Side-chain swaps in a minibinder against a bacterial 1,4-alpha-glucan branching enzyme

The target is a bacterial 1,4-alpha-glucan branching enzyme, possibly a single domain of it: MASESHTTTDHDEIRRWVEEHDGKPASVRGTEESGAAGVLRIDFPGGAGEDRLEHISWEDWFAKFDEEELAFLYQQQKADGSDSTFFKLVSR

The starting minibinder, our first reference: SLMEKFERIVRRIGEIVEEKGLSPGSAAFVLESRQRKEEELTEEENREFQMLVAIAVLYLTRKMRQ

Every structure and outcome here is a computed prediction, and none has been tested at the bench.

1. The first mutant, p.Gln35Asp/p.Ala54Tyr, comes out behind the reference in the prediction. In the starting binder, Gln35 on helix 2 hydrogen-bonds to target Lys88, and Ala54 on helix 3 rests against target Val28. The mutant cannot be placed reliably on the target, so there are no new contacts to read. Aspartate may be too short or tyrosine too bulky, but the two effects cannot be separated.

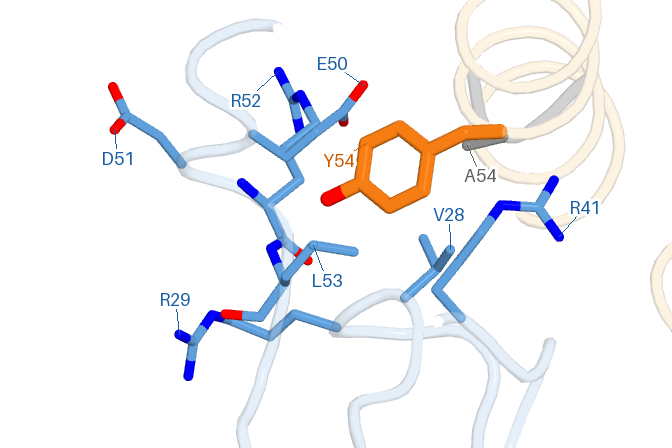
The p.Ala54Tyr swap overlaid on the reference pose near target Val28, Arg41 and Arg52, with the old side chain gray, the new one orange and target residues blue. The close-ups each come from a single predicted structure, whose polar contacts are dashed; the text counts only contacts that most of the models share.

2. With p.Glu43Ser, predicted binding is reduced. Glu43, on binder helix 3, forms a salt bridge with target Lys78, hydrogen-bonds to target Thr85 and lies against target Phe86. The mutant's binding mode is uncertain, but a short, neutral serine presumably cannot replace the reach and charge of glutamate.

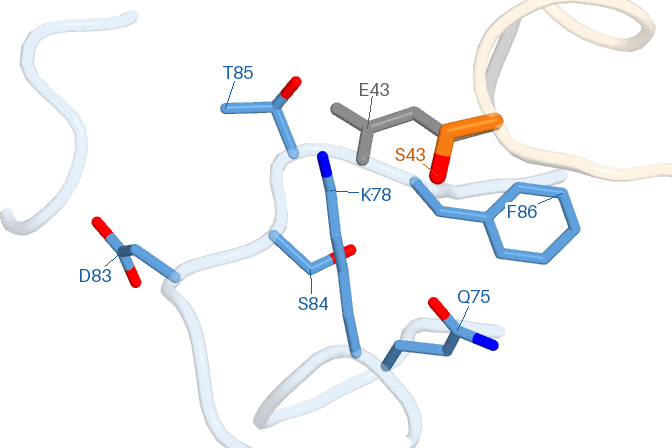
The p.Glu43Ser swap overlaid on the reference pose, beside target Lys78, Thr85 and Phe86.

3. Predicted binding is essentially unchanged by p.Arg65His, and the reference stays. Binder Arg65, at the end of helix 3, only grazes target Gly30, and histidine makes no lasting contact. There seems to be little to lose at this edge of the interface.

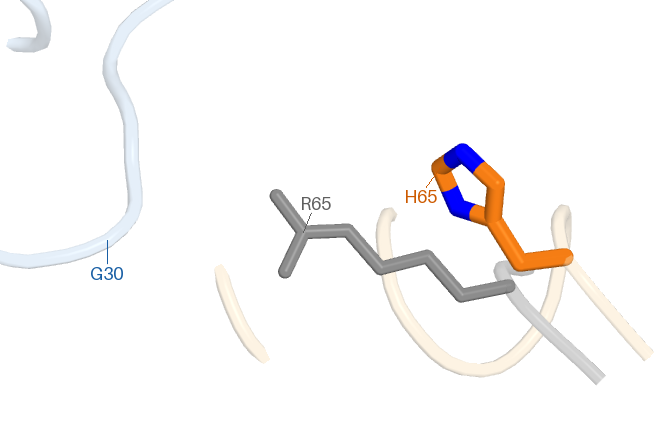
The p.Arg65His swap, shown with target Gly30.

4. The p.Ser33Lys mutant is a poorer predicted binder. Ser33, on binder helix 2, sits against target Val90 and Ser91, hydrogen-bonding to both the backbone and the side chain of the latter. No dependable pose emerges with lysine. A small hydroxyl suits such a close approach, and a long, charged side chain probably does not fit.

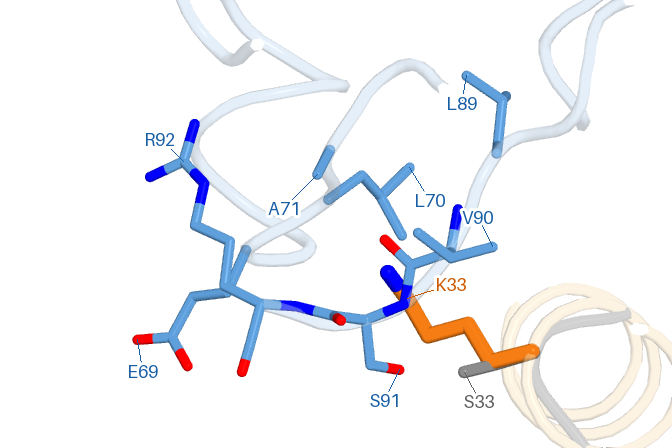
The p.Ser33Lys swap superimposed on the reference pose, near target Leu89, Val90 and Ser91.

5. The swap p.Glu43Tyr is predicted to be damaging. It removes the binder carboxylate that pairs with target Lys78, and the mutant's placement is unclear. A ring could in principle stack on target Phe86, but with both serine and tyrosine falling behind, the likelier reading is that this position benefits from the acid.

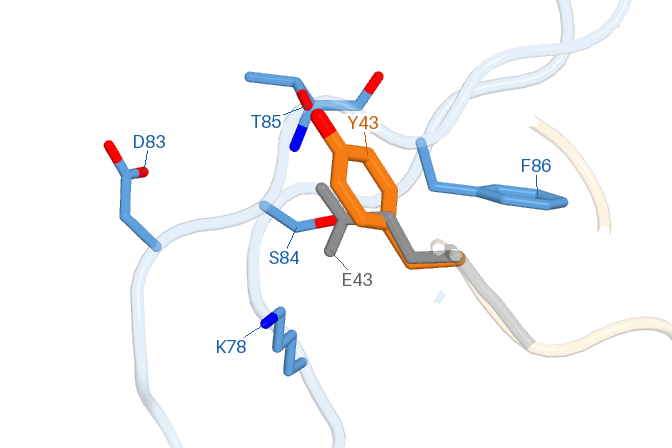
The p.Glu43Tyr swap superimposed on the reference pose, with target Lys78, Thr85 and Phe86.

6. Predicted affinity increases with p.Arg36Ala/p.Ala54Asp, and this mutant becomes the reference. Binder Asp54 keeps alanine's contact with target Val28 and adds salt bridges to target Arg41 and Arg52. On helix 2, binder Arg36 lies across target Leu73, Lys88 and Val90, whereas alanine reaches only Lys88. Elsewhere, binder Asn46 gains a hydrogen bond to target Lys88 and binder Met51 settles against target Arg52, while binder Glu43 and Asn46 leave target Phe86. An acid between two arginines is an attractive explanation, although removing a positive charge near target Lys88 may also help.

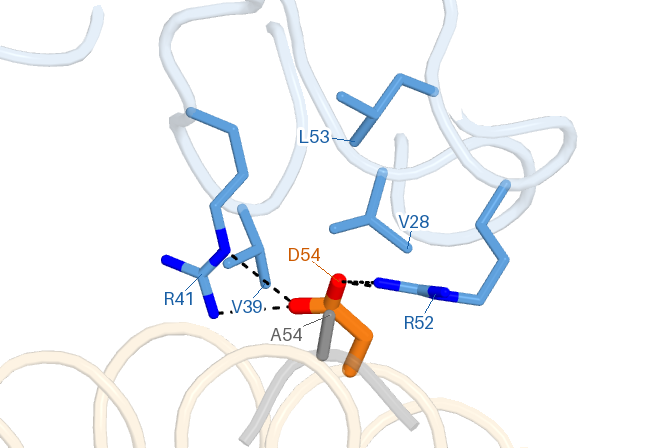
The p.Ala54Asp swap among target Val28, Arg41 and Arg52.

7. Against the new reference, p.Asp54Leu comes out behind in the prediction. Leucine touches target Val28 and Arg52 but can form neither salt bridge. Binder Gln50, Met51 and Leu58 also lose packing, which the return of binder Glu43 and Asn46 to target Phe86 apparently does not offset. Since only position 54 changes, this supports the idea that charge serves better there than hydrophobic bulk.

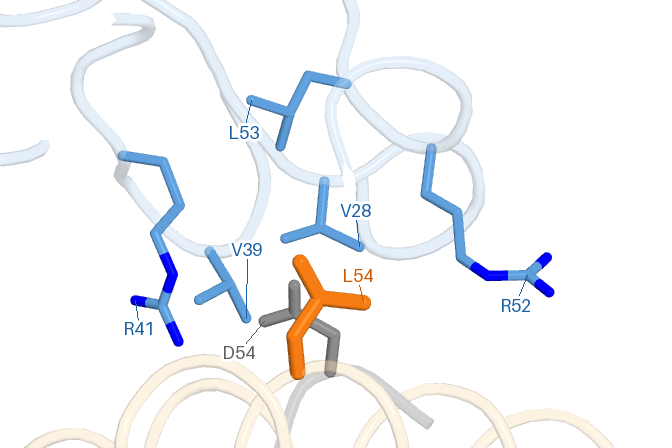
The p.Asp54Leu swap, with target Val28, Arg41 and Arg52.

8. Predicted affinity decreases with p.Gly25Arg/p.Met51Tyr. Gly25, on binder helix 2, hardly reaches target Val39. Arginine there engages much more of the target, hydrogen-bonding to the Thr31 backbone, pairing with Glu33 and lying against Gly38 and Lys64. Binder Tyr51 rests on target Arg52, as methionine does. Repulsion between the new arginine and target Lys64 may outweigh the added contacts, though the tyrosine could also be responsible.

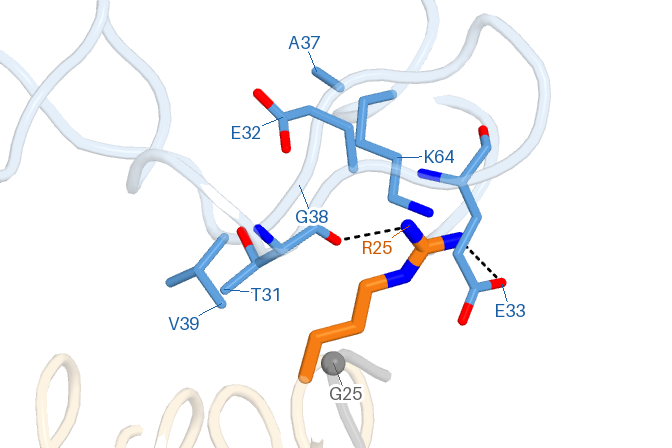
The p.Gly25Arg swap near target Thr31, Glu33, Gly38 and Lys64.

9. The swap p.Ile55Leu is predicted to be tolerated, with no gain, and is not kept. Ile55, on binder helix 3, has no persistent partner on the target, and leucine merely brushes target Arg52. Exchanging similar hydrophobic side chains at the margin would be expected to matter little.

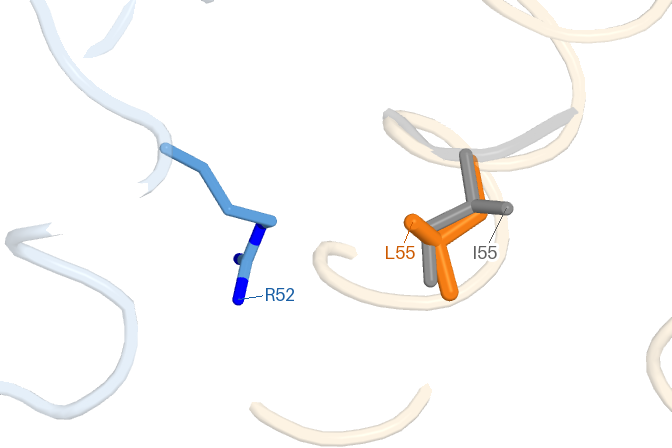
The p.Ile55Leu swap beside target Arg52.

10. The double mutant p.Ser26His/p.Met51Glu is a poorer predicted binder than the reference. On binder helix 2, His26 retains serine's hydrogen bond to target Glu68 and also leans on that residue. Binder Glu51 stays against target Arg52 but forms no salt bridge, despite the opposite charges. Binder Ser33 loses its packing with target Ser91, while contacts with target Thr85 and Phe86 return. These mixed changes do not clearly explain the result or single out either swap.

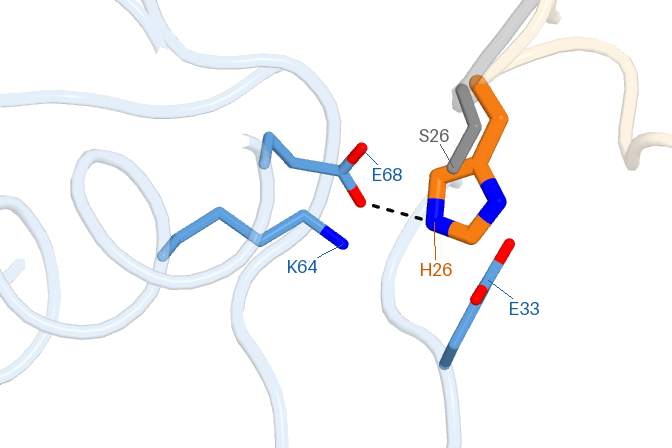
The p.Ser26His swap, with target Glu33, Lys64 and Glu68.

11. Predicted binding is sharply reduced by p.Ser33Trp/p.Leu58Gln. In the reference, binder Ser33 fits against target Val90 and Ser91, and Leu58 on binder helix 3 covers the target loop at Gly30 and Thr31. The mutant has no trustworthy pose. Tryptophan may crowd the site, as suspected for lysine in mutant 4, and glutamine may weaken the packing on the loop, but their shares of the loss are unknown.

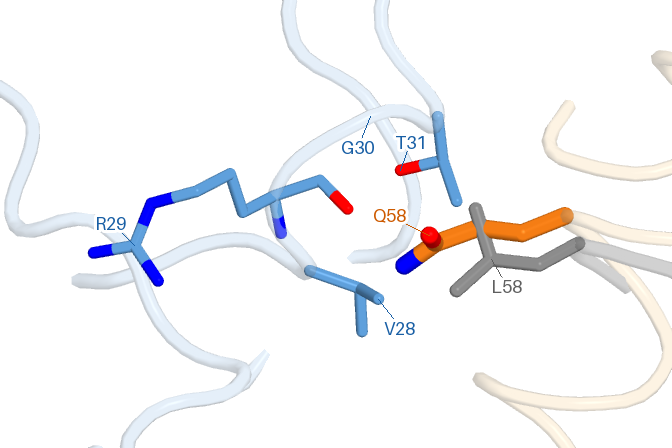
The p.Leu58Gln swap overlaid on the reference pose, near target Val28, Gly30 and Thr31.

12. The p.Thr61Leu mutant comes out ahead in the prediction and becomes the reference, with Ala36 and Asp54 retained in the binder. Thr61, late in binder helix 3, makes no stable contact, whereas leucine reaches target Thr31. The longer nonpolar side chain appears to extend the patch that binder Val57 and Leu58 already form over this loop.

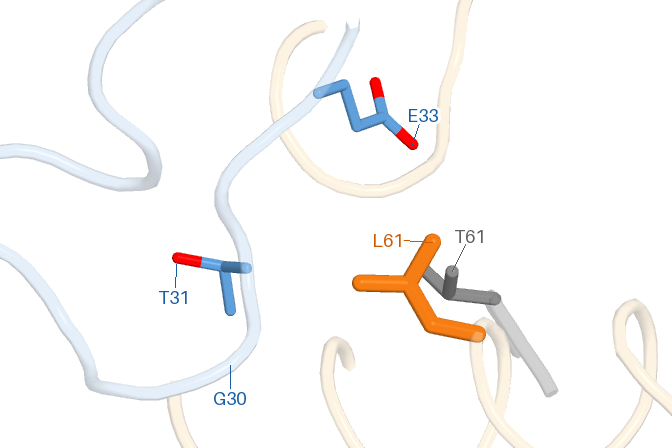
The p.Thr61Leu swap beside target Gly30, Thr31 and Glu33.

13. With p.Glu32Ile, predicted affinity decreases steeply. Glu32, on binder helix 2, forms a salt bridge with target Arg41, while isoleucine manages only a glancing contact with target Leu89. Binder Glu43 also loses its salt bridge to target Lys78, and binder Leu58 comes away from target Val28. The pairing with the arginine may therefore help to seat the binder as a whole.

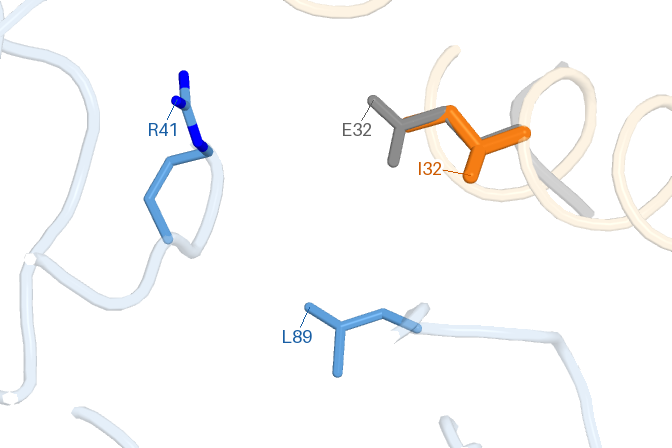
The p.Glu32Ile swap, with target Arg41 and Leu89.

14. Predicted binding is greatly improved by p.Gly25Val, which is added to the reference. Where glycine only skims target Val39, valine nestles among target Thr31, Glu33, Gly38 and Val39. The backbone of binder Gln50 also gains a hydrogen bond to target Arg41. Valine seems to fill a hollow in the target's loop without bringing a charge near target Lys64, as arginine does in mutant 8. Replacing a flexible glycine may also steady the start of helix 2.

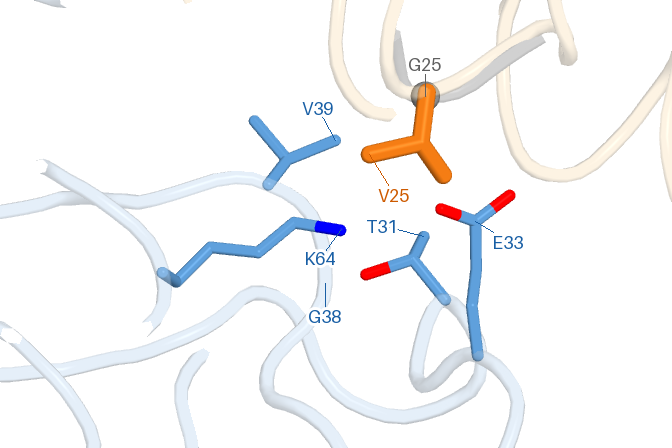
The p.Gly25Val swap among target Thr31, Glu33, Gly38 and Val39.

15. The p.Ser23Asp/p.Asn46Asp mutant falls far behind in the prediction. In the reference, Ser23 in the binder loop before helix 2 hydrogen-bonds to target Glu33, and Asn46 on binder helix 3 hydrogen-bonds to target Lys88. The mutant docks differently, with its Asp23 paired to target Arg52 and its Asp46 to target Lys88. These salt bridges belong to another arrangement, so they are not simple additions to the old interface. Repulsion between binder Asp23 and target Glu33 could drive the shift, but neither swap is tested alone.

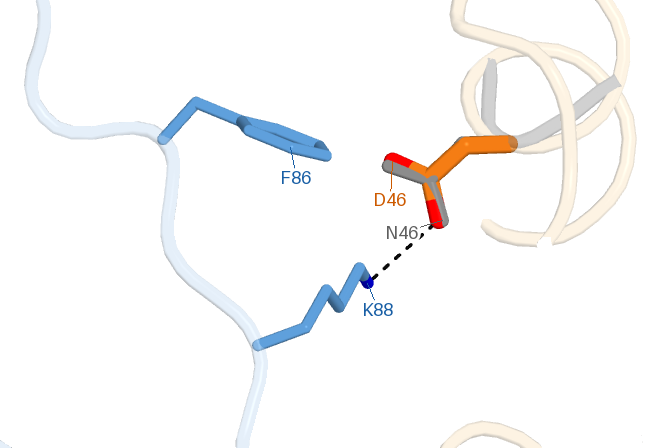
The p.Asn46Asp swap near target Phe86 and Lys88, with the reference binder overlaid on the mutant's pose.

16. The swap p.Val25Lys is predicted to be very damaging. Lysine keeps contact with target Gly38 and Val39 and hydrogen-bonds to the backbone of target Ala37, but it gives up target Thr31 and Glu33 and ends up close to target Lys64. Renewed contacts from binder Glu43 to target Thr85 and Phe86 do not rescue it. Lost packing and like-charge repulsion are plausible causes, the latter echoing mutant 8.

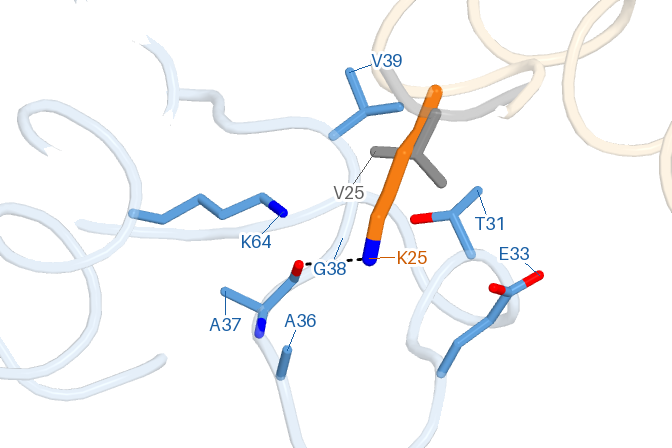
The p.Val25Lys swap, with target Ala37, Gly38, Val39 and Lys64.

17. A much poorer predicted binder results from p.Val25Ile/p.Glu32Tyr. Binder Ile25 touches the same target residues as valine, while binder Tyr32 trades the salt bridge with target Arg41 for faint contact with target Val39 and Leu89. Hydrogen bonds from binder Ser23, Asn46 and Gln50 disappear too. Given mutant 13, losing the acid is the stronger suspect, though a cost from the larger isoleucine cannot be excluded.

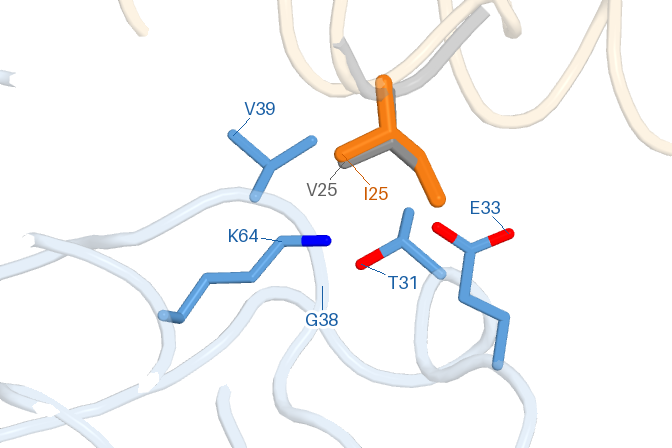
The p.Val25Ile swap among target Thr31, Glu33, Gly38 and Val39.

18. With p.Gln50Glu/p.Arg65Lys, predicted binding is about the same, so neither swap is carried forward. Like glutamine, Glu50 on binder helix 3 lies against target Arg41 and hydrogen-bonds to it through its own backbone, and no salt bridge appears. Binder Lys65 drops arginine's marginal contacts with target Gly30 and Glu32, and binder Leu58 leaves target Val28. A bond made by the main chain can survive a change of side chain, which may explain the tolerance.

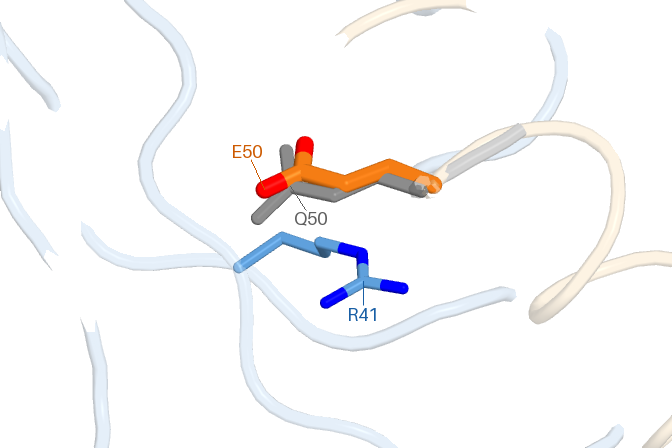
The p.Gln50Glu swap beside target Arg41.

The best design overall is mutant 14, which carries p.Gly25Val/p.Arg36Ala/p.Ala54Asp/p.Thr61Leu. It is a far better predicted binder than the starting design, and its interface is modelled with confidence.

Its sequence is: SLMEKFERIVRRIGEIVEEKGLSPVSAAFVLESRQAKEEELTEEENREFQMLVDIAVLYLLRKMRQ

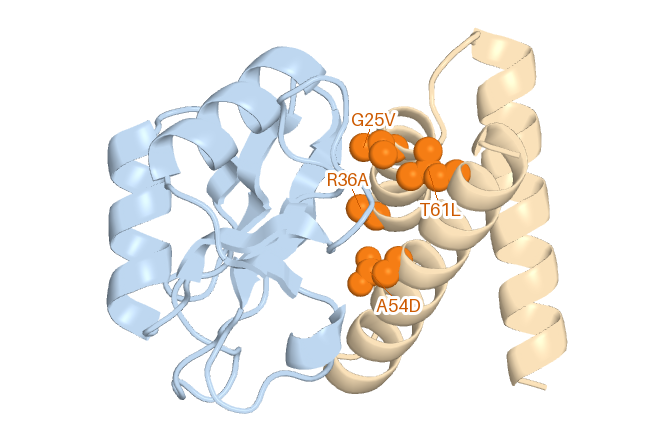
The final complex, with the target pale blue, the binder pale orange and the side chains that differ from the start as orange spheres.

Against this target, the predictions favor acids placed where they can pair with its basic residues: binder Glu32 with target Arg41, binder Asp54 with target Arg41 and Arg52, and binder Glu43 with target Lys78. Single swaps that remove any of these acids reduce predicted binding, most severely at position 32. Negative charge is no general remedy, however, since the mutants with new acids at binder positions 23, 35, 46, 50 or 51, all double swaps, bring no gain.

They also favor aliphatic side chains over the target surface around Thr31 and Val39. Binder Val25 gives the largest predicted gain, and Leu61 adds to the patch formed by Val57 and Leu58. Binder Phe29 lies against target Val39, Leu40, Glu68 and Leu70, but it is never varied, so its importance is inferred from contacts alone. Small polar residues at binder positions 23, 26, 33 and 46 supply hydrogen bonds, and alanine suffices at 36. Conservative swaps at binder positions 50, 55 and 65 make little difference.

The predictions argue against a positive charge at binder position 25, next to target Lys64, against large side chains at binder position 33 and, less certainly, against an acid at binder position 23, facing target Glu33. They favor a side chain whose size and charge match its surroundings over one that simply makes more contacts.